The target is the DUF2513 domain-containing protein from Parolsenella catena.

Target sequence: MKRDLDLVRMILLEAEEADGRLDLSRFVDASHSLDLLGFHAAMMADAGLVDAEVGHAMGGRCSSVTVNRLTWAGEDYLDAIRSDTVWQRVKAAMRDTVGDTALSVVKEAGLALSLSLIKAKLGV

Starting nanobody (both chains are numbered sequentially): QVQLVESGGGLVQAGGSLRLSCAASGSISDAYRVGWYRQAPGKQRELVAAIYSPGFITYADSVKGRFTLSRDNAKNTVYLQMNSLKPEDTAVYYCNVRNDERYWGQGTQVTVSS

All structures and binding effects here are computed, not measured.

## Round 1

What does Tyr32Glu/Ser53Trp do to the starting nanobody? It is predicted to destabilize the complex greatly, leaving no reliable pose. Tyr32, in CDR1, originally packs against target Leu13 and hydrogen-bonds to Glu14, while Ser53, in CDR2, grazes target Gln88. A carboxylate near Glu14 may be repelled, though tryptophan's bulk could also contribute.

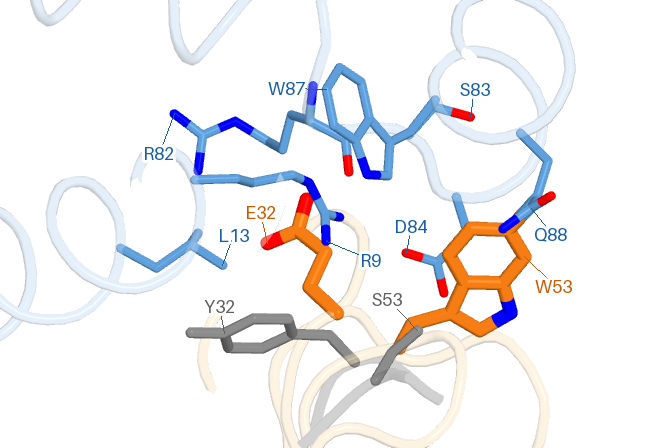
Tyr32Glu/Ser53Trp near target Leu13 and Gln88, with old side chains gray, new ones orange and target residues blue. Only one of the repeated predictions is pictured each time, with dashes for its possible hydrogen bonds; the text follows the consensus of the predictions, so the two can differ.

## Round 2

How does Tyr32Asn/Tyr52Gly fare? Strong destabilization is predicted, with no dependable placement. Two aromatic rings go at once, including CDR2's Tyr52, which rests on target Glu14 and Phe27. Glycine has no side chain to replace that packing.

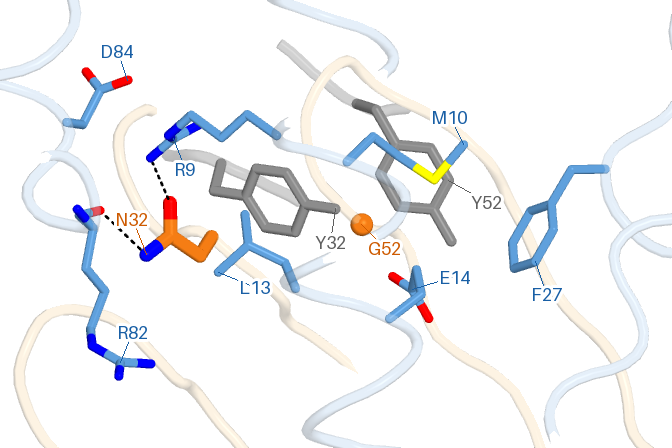
Tyr32Asn/Tyr52Gly near target Leu13, Glu14 and Phe27.

## Round 3

What follows from Arg33His/Ser53Ala? The pair is predicted to destabilize the complex, and the pose becomes uncertain. CDR1's Arg33 forms salt bridges with target Glu14 and Glu17, which a shorter, mostly neutral histidine would struggle to keep. That seems a likelier cause than altering the barely engaged Ser53.

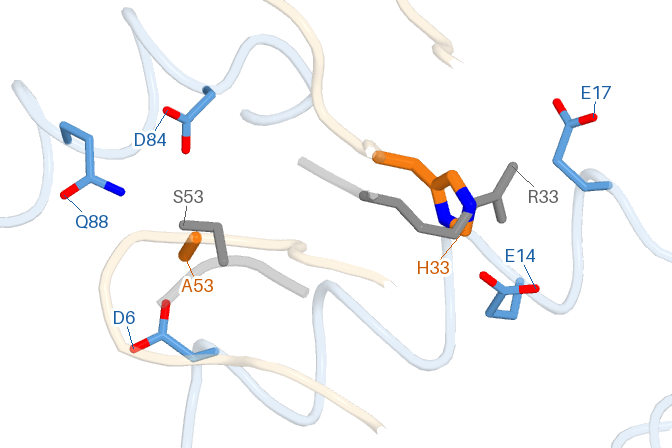
Arg33His/Ser53Ala near target Glu14, Glu17 and Gln88.

## Round 4

What about Tyr32Ile/Arg102Ser? The complex is predicted to be much less stable, without a trustworthy pose. Isoleucine cannot make Tyr32's hydrogen bond to target Glu14, and serine gives up the salt bridge from CDR3's Arg102 to target Glu17. Their effects cannot be separated.

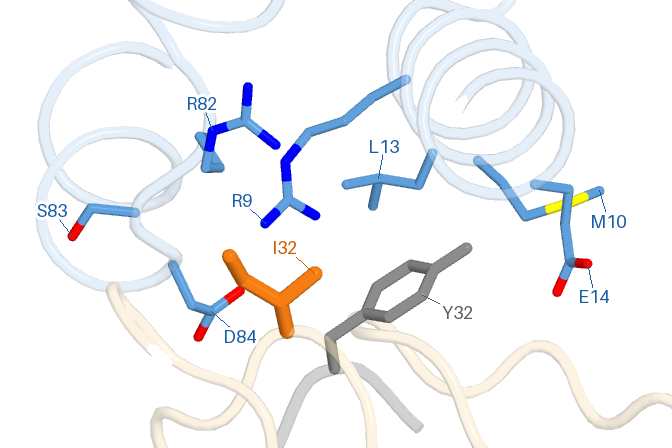
Tyr32Ile near target Leu13 and Glu14.

## Round 5

How does Phe56Leu/Arg102Asn compare? It is predicted to stabilize the complex and becomes the current lead. In CDR2, Leu56 keeps phenylalanine's contacts with target Met10 and His32 but trades Asp29 for Phe27, plausibly a better hydrophobic match. Asn102 hydrogen-bonds to target Glu17 in place of the salt bridge, so a positive charge is dispensable here.

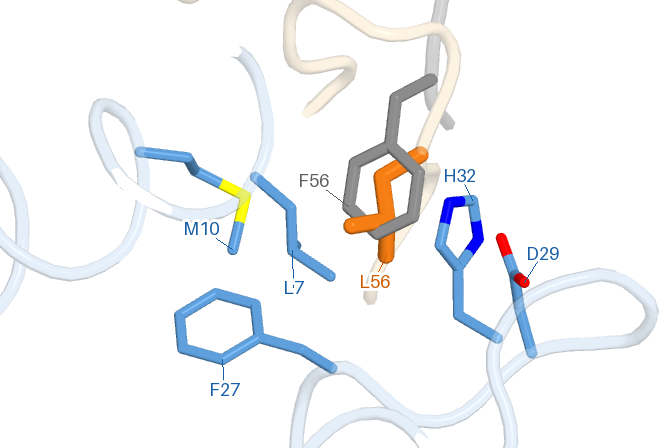
Phe56Leu near target Met10, Phe27, Asp29 and His32.

## Round 6

What happens with Thr58Tyr/Asp100Asn? Destabilization is predicted relative to the current lead. In CDR2, Tyr58 leans on target Arg26 but loses threonine's hydrogen bond to that residue's backbone and its packing on Phe27. In CDR3, Asn100 keeps the bond to target Asp84's backbone but loses aspartate's bonds to Ser83 and Thr85. Either loss could matter.

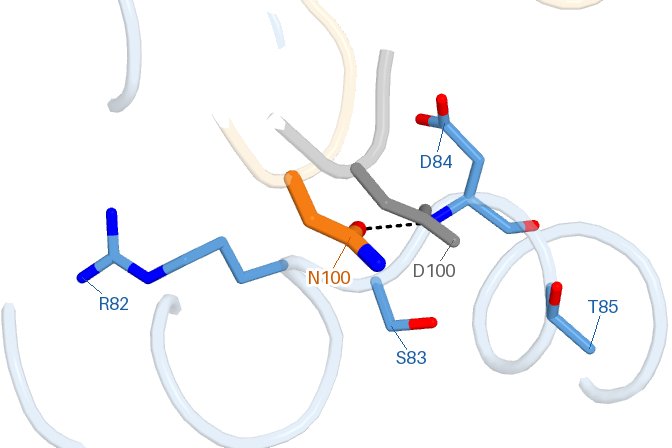
Asp100Asn near target Ser83, Asp84 and Thr85.

## Round 7

What is the effect of Gly55Ala/Asn102Phe? It is predicted to destabilize the complex sharply, and no convincing pose emerges. Phenylalanine cannot reproduce Asn102's hydrogen bond to target Glu17. Gly55 only brushes target Asp29, but alanine might restrict the CDR2 turn.

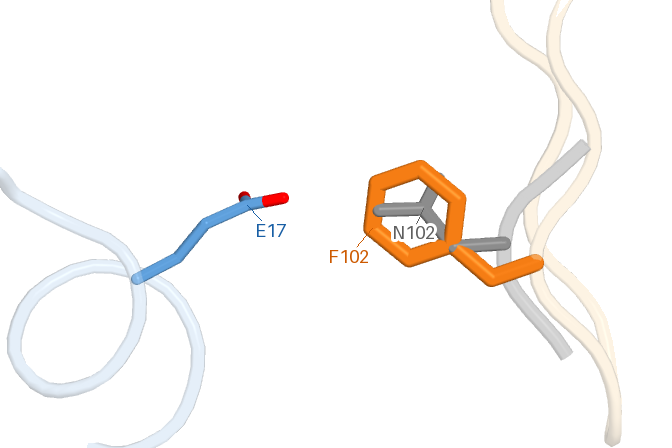
Asn102Phe, laid onto the earlier design's pose, near target Glu17.

## Round 8

Where does Tyr52Ser/Leu56Gln lead? To a large predicted destabilization and an unresolved pose. In the current lead, both binder residues cover target Met10 and Phe27, and Tyr52 also hydrogen-bonds to Glu14. Small serine and polar glutamine probably cover this hydrophobic patch poorly.

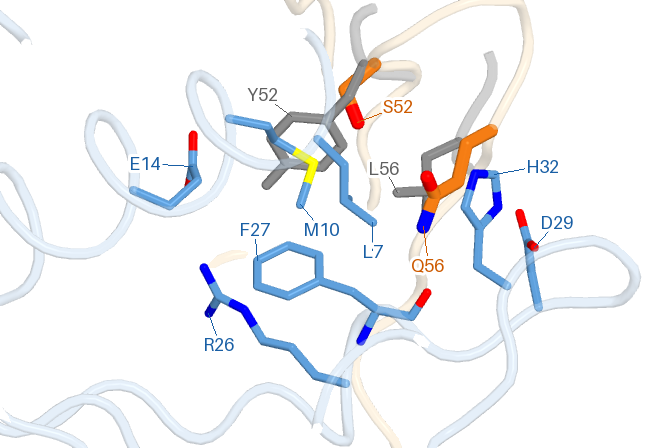
Tyr52Ser/Leu56Gln, laid onto the earlier design's pose, near target Met10, Glu14 and Phe27.

## Round 9

How does the complex respond to Tyr32Ile/Ile57Gly? It is predicted to be heavily destabilized, with no credible pose. Tyr32 here packs on target Met10 and Leu13 and hydrogen-bonds to Glu14 and Met10's backbone, bonds an isoleucine side chain cannot form. Ile57 scarcely reaches target Asp29, although glycine could loosen CDR2.

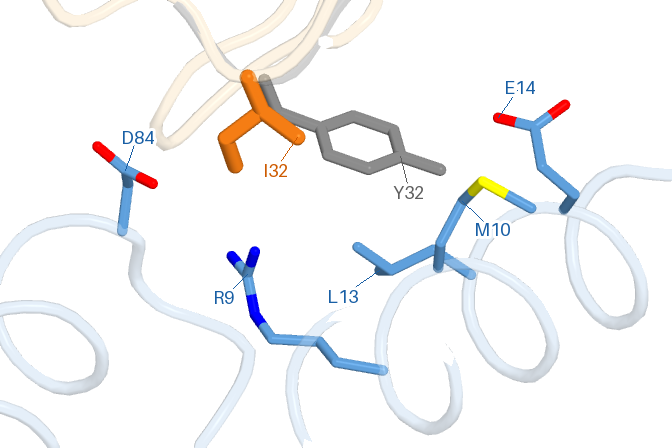
Tyr32Ile, laid onto the earlier design's pose, near target Met10, Leu13 and Glu14.

## Round 10

What comes of Tyr32Met/Arg33His? Severe destabilization is predicted, and the binder cannot be placed reliably. Methionine lacks tyrosine's hydroxyl and histidine lacks arginine's dependable charge, so two links to target Glu14 and one to Glu17 are put at risk together.

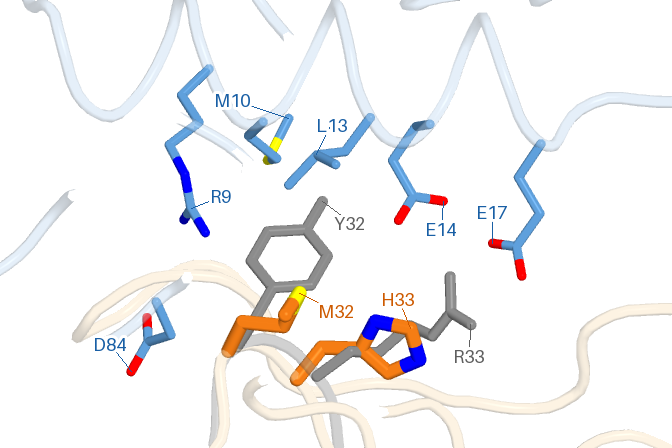
Tyr32Met/Arg33His, laid onto the earlier design's pose, near target Glu14 and Glu17.

## Round 11

What does Tyr32Ser/Ile57Thr do? These changes are predicted to stabilize the complex and are carried forward. Ser32 gives up tyrosine's bonds and only skims target Arg9, Leu13 and Asp84, while Thr57's backbone hydrogen-bonds to target Asp29.

Elsewhere, binder Asp30 meets target Gln88. Binder Arg98 is no longer close to the like charge of target Arg82, and gains packing on Leu13 and a salt bridge with Glu14. Serine may make room for Arg98, though neither change is tested alone.

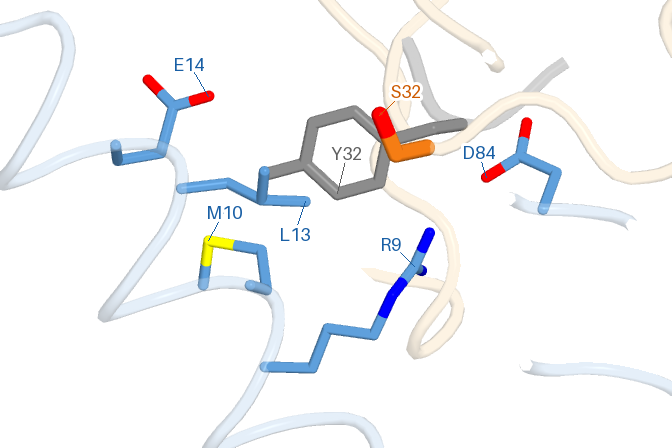
Tyr32Ser near target Arg9, Leu13, Glu14 and Asp84.

## Round 12

How does Asp30Asn/Arg33Val turn out? It is predicted to destabilize the complex substantially. Asn30, in CDR1, loses hold of target Gln88, and Val33 forfeits the salt bridges to target Glu14 and Glu17, hardly reaching Arg9 and Leu13. The binder shifts, and new contacts apparently fail to compensate, suggesting that Arg33 anchors the pose.

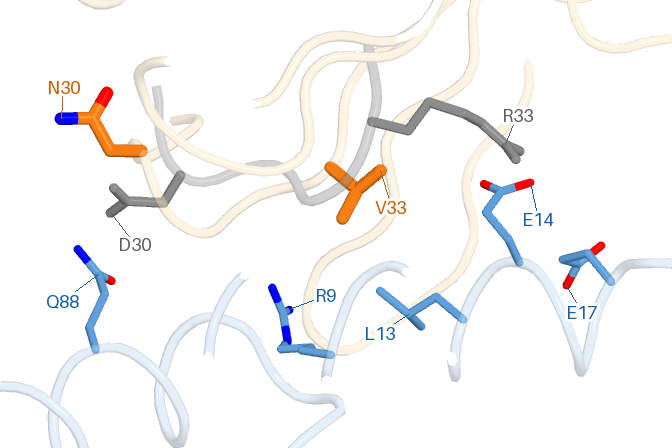
Arg33Val/Asp30Asn near target Glu14, Glu17 and Gln88.

## Round 13

And Asp30Gly/Tyr52Leu? Predicted stability is essentially unchanged, so the current lead stays. Gly30 loses target Gln88, but Leu52 packs on target Met10, Glu14 and Phe27 just as tyrosine does. Binder Ser32 and Thr58 gain contacts with target Asp84 and Phe27, respectively. Alongside rounds 2 and 8, this suggests position 52 needs hydrophobic bulk more than a ring.

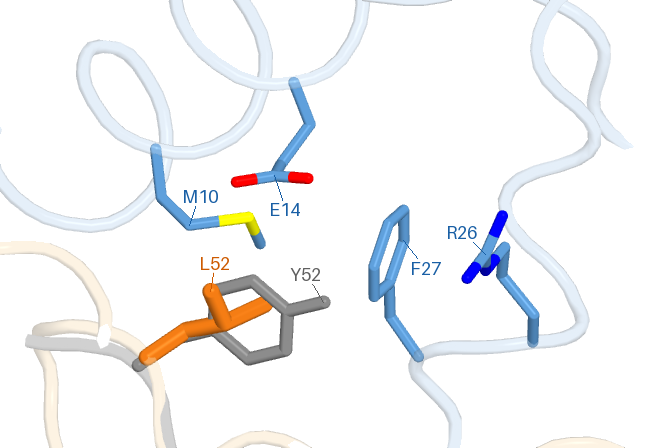
Tyr52Leu near target Met10, Glu14 and Phe27.

## Round 14

What results from Asp30Asn/Ser32Arg? The changes are predicted to destabilize the complex. Asn30 again loses target Gln88. Arg32 packs on target Leu13, bonds to Arg82's backbone and forms a salt bridge with Asp84, but sits near positively charged Arg9. Meanwhile, binder Arg98 loses target Leu13 and Glu14, and binder Asp100 its bond to Ser83. The long side chain may be displacing useful neighbors.

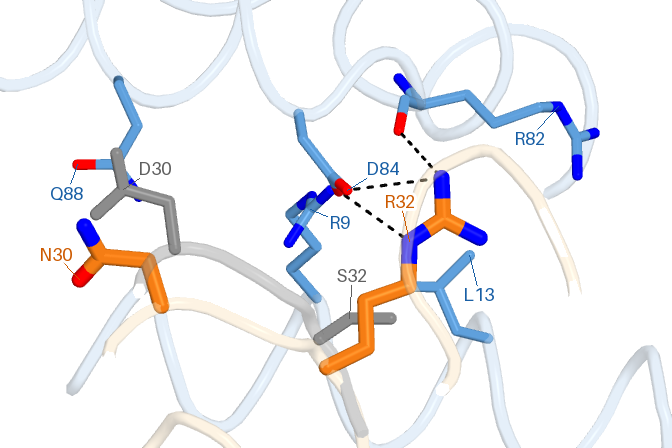
Ser32Arg/Asp30Asn near target Arg9, Leu13, Asp84 and Gln88.

## Round 15

How does Asp30Ser/Ser53Tyr perform? Stabilization is predicted, making this the current lead. Ser30 keeps the contact with target Gln88. Whereas Ser53 merely grazes target Arg9, Tyr53 packs on Asp6 and Gln88 and hydrogen-bonds to Gln88 and Lys91. Binder Tyr52 also regains its bond to target Glu14. Tyr53's reach and hydroxyl plausibly help, although Ser30 may share the credit.

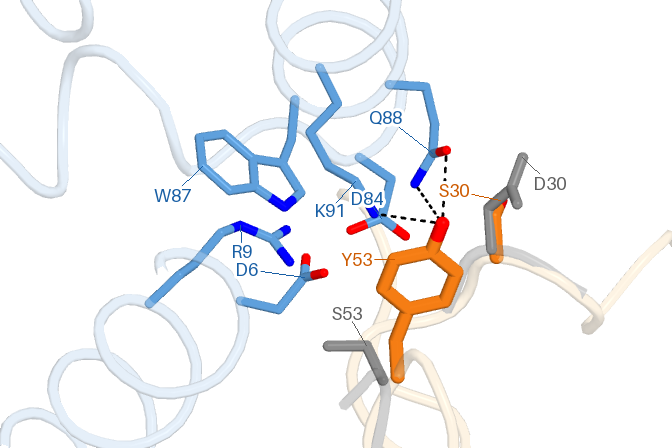
Ser53Tyr/Asp30Ser near target Asp6, Gln88 and Lys91.

## Round 16

What is the effect of Ser32Thr/Thr58Ser? The pair is predicted to destabilize the complex greatly. Thr32 packs on target Leu13, while Ser58 keeps the bond to target Arg26's backbone but loses Phe27. Hydrogen bonds from binder Tyr52, Tyr53 and Asp100 to target Glu14, Gln88 and Ser83, respectively, also disappear. The local contacts do not fully explain why moving one methyl group costs so much.

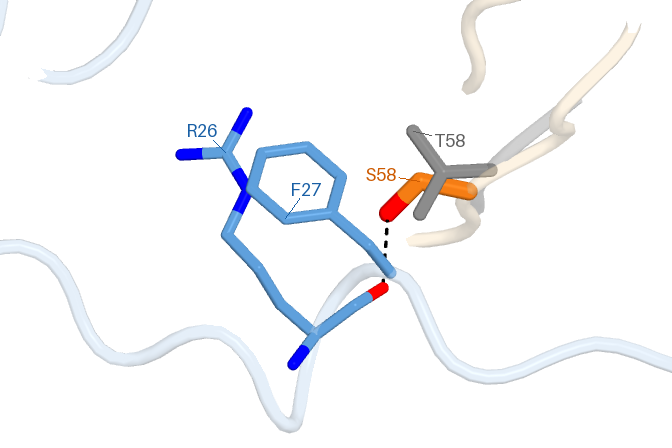
Thr58Ser near target Arg26 and Phe27.

## What this target favors

The best design comes from round 15 and carries Asp30Ser/Tyr32Ser/Ser53Tyr/Phe56Leu/Ile57Thr/Arg102Asn. Its modelled interface is confident, and it is predicted to form a far more stable complex than the starting nanobody.

Final sequence: QVQLVESGGGLVQAGGSLRLSCAASGSISSASRVGWYRQAPGKQRELVAAIYYPGLTTYADSVKGRFTLSRDNAKNTVYLQMNSLKPEDTAVYYCNVRNDENYWGQGTQVTVSS

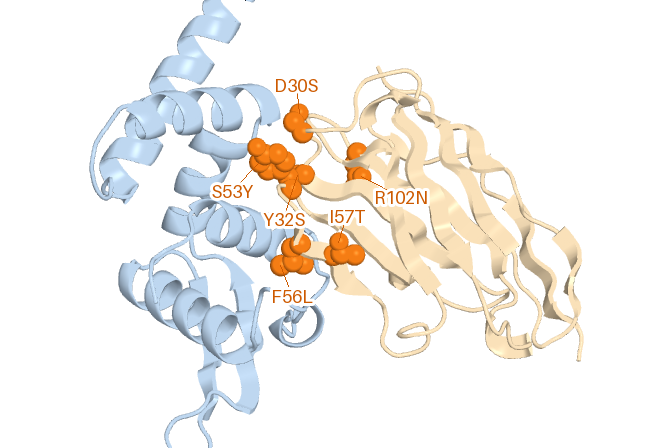
The final complex, with the target pale blue, the binder pale orange and side chains that differ from the start as orange spheres.

The predictions favor binder arginines at 33 and 98 against target Glu14 and Glu17, with a hydrogen-bond donor such as Asn102 alongside. Target Met10 and Phe27 suit hydrophobic cover: tyrosine or leucine at binder position 52, and leucine at 56. Binder Thr57 and Thr58 hold the target's Arg26 to Asp29 stretch, Asp100 bonds to target Ser83 and Asp84's backbone, and Tyr53 reaches target Asp6, Gln88 and Lys91. Small serines suit positions 30 and 32.

Because every change is tested with a partner, the cautions remain inferences. The predictions argue against replacing Arg33, Thr58 or Asp100, shrinking position 52 to glycine or serine, placing a nonpolar ring at 102, or enlarging Ser32, even when the larger side chain adds contacts of its own.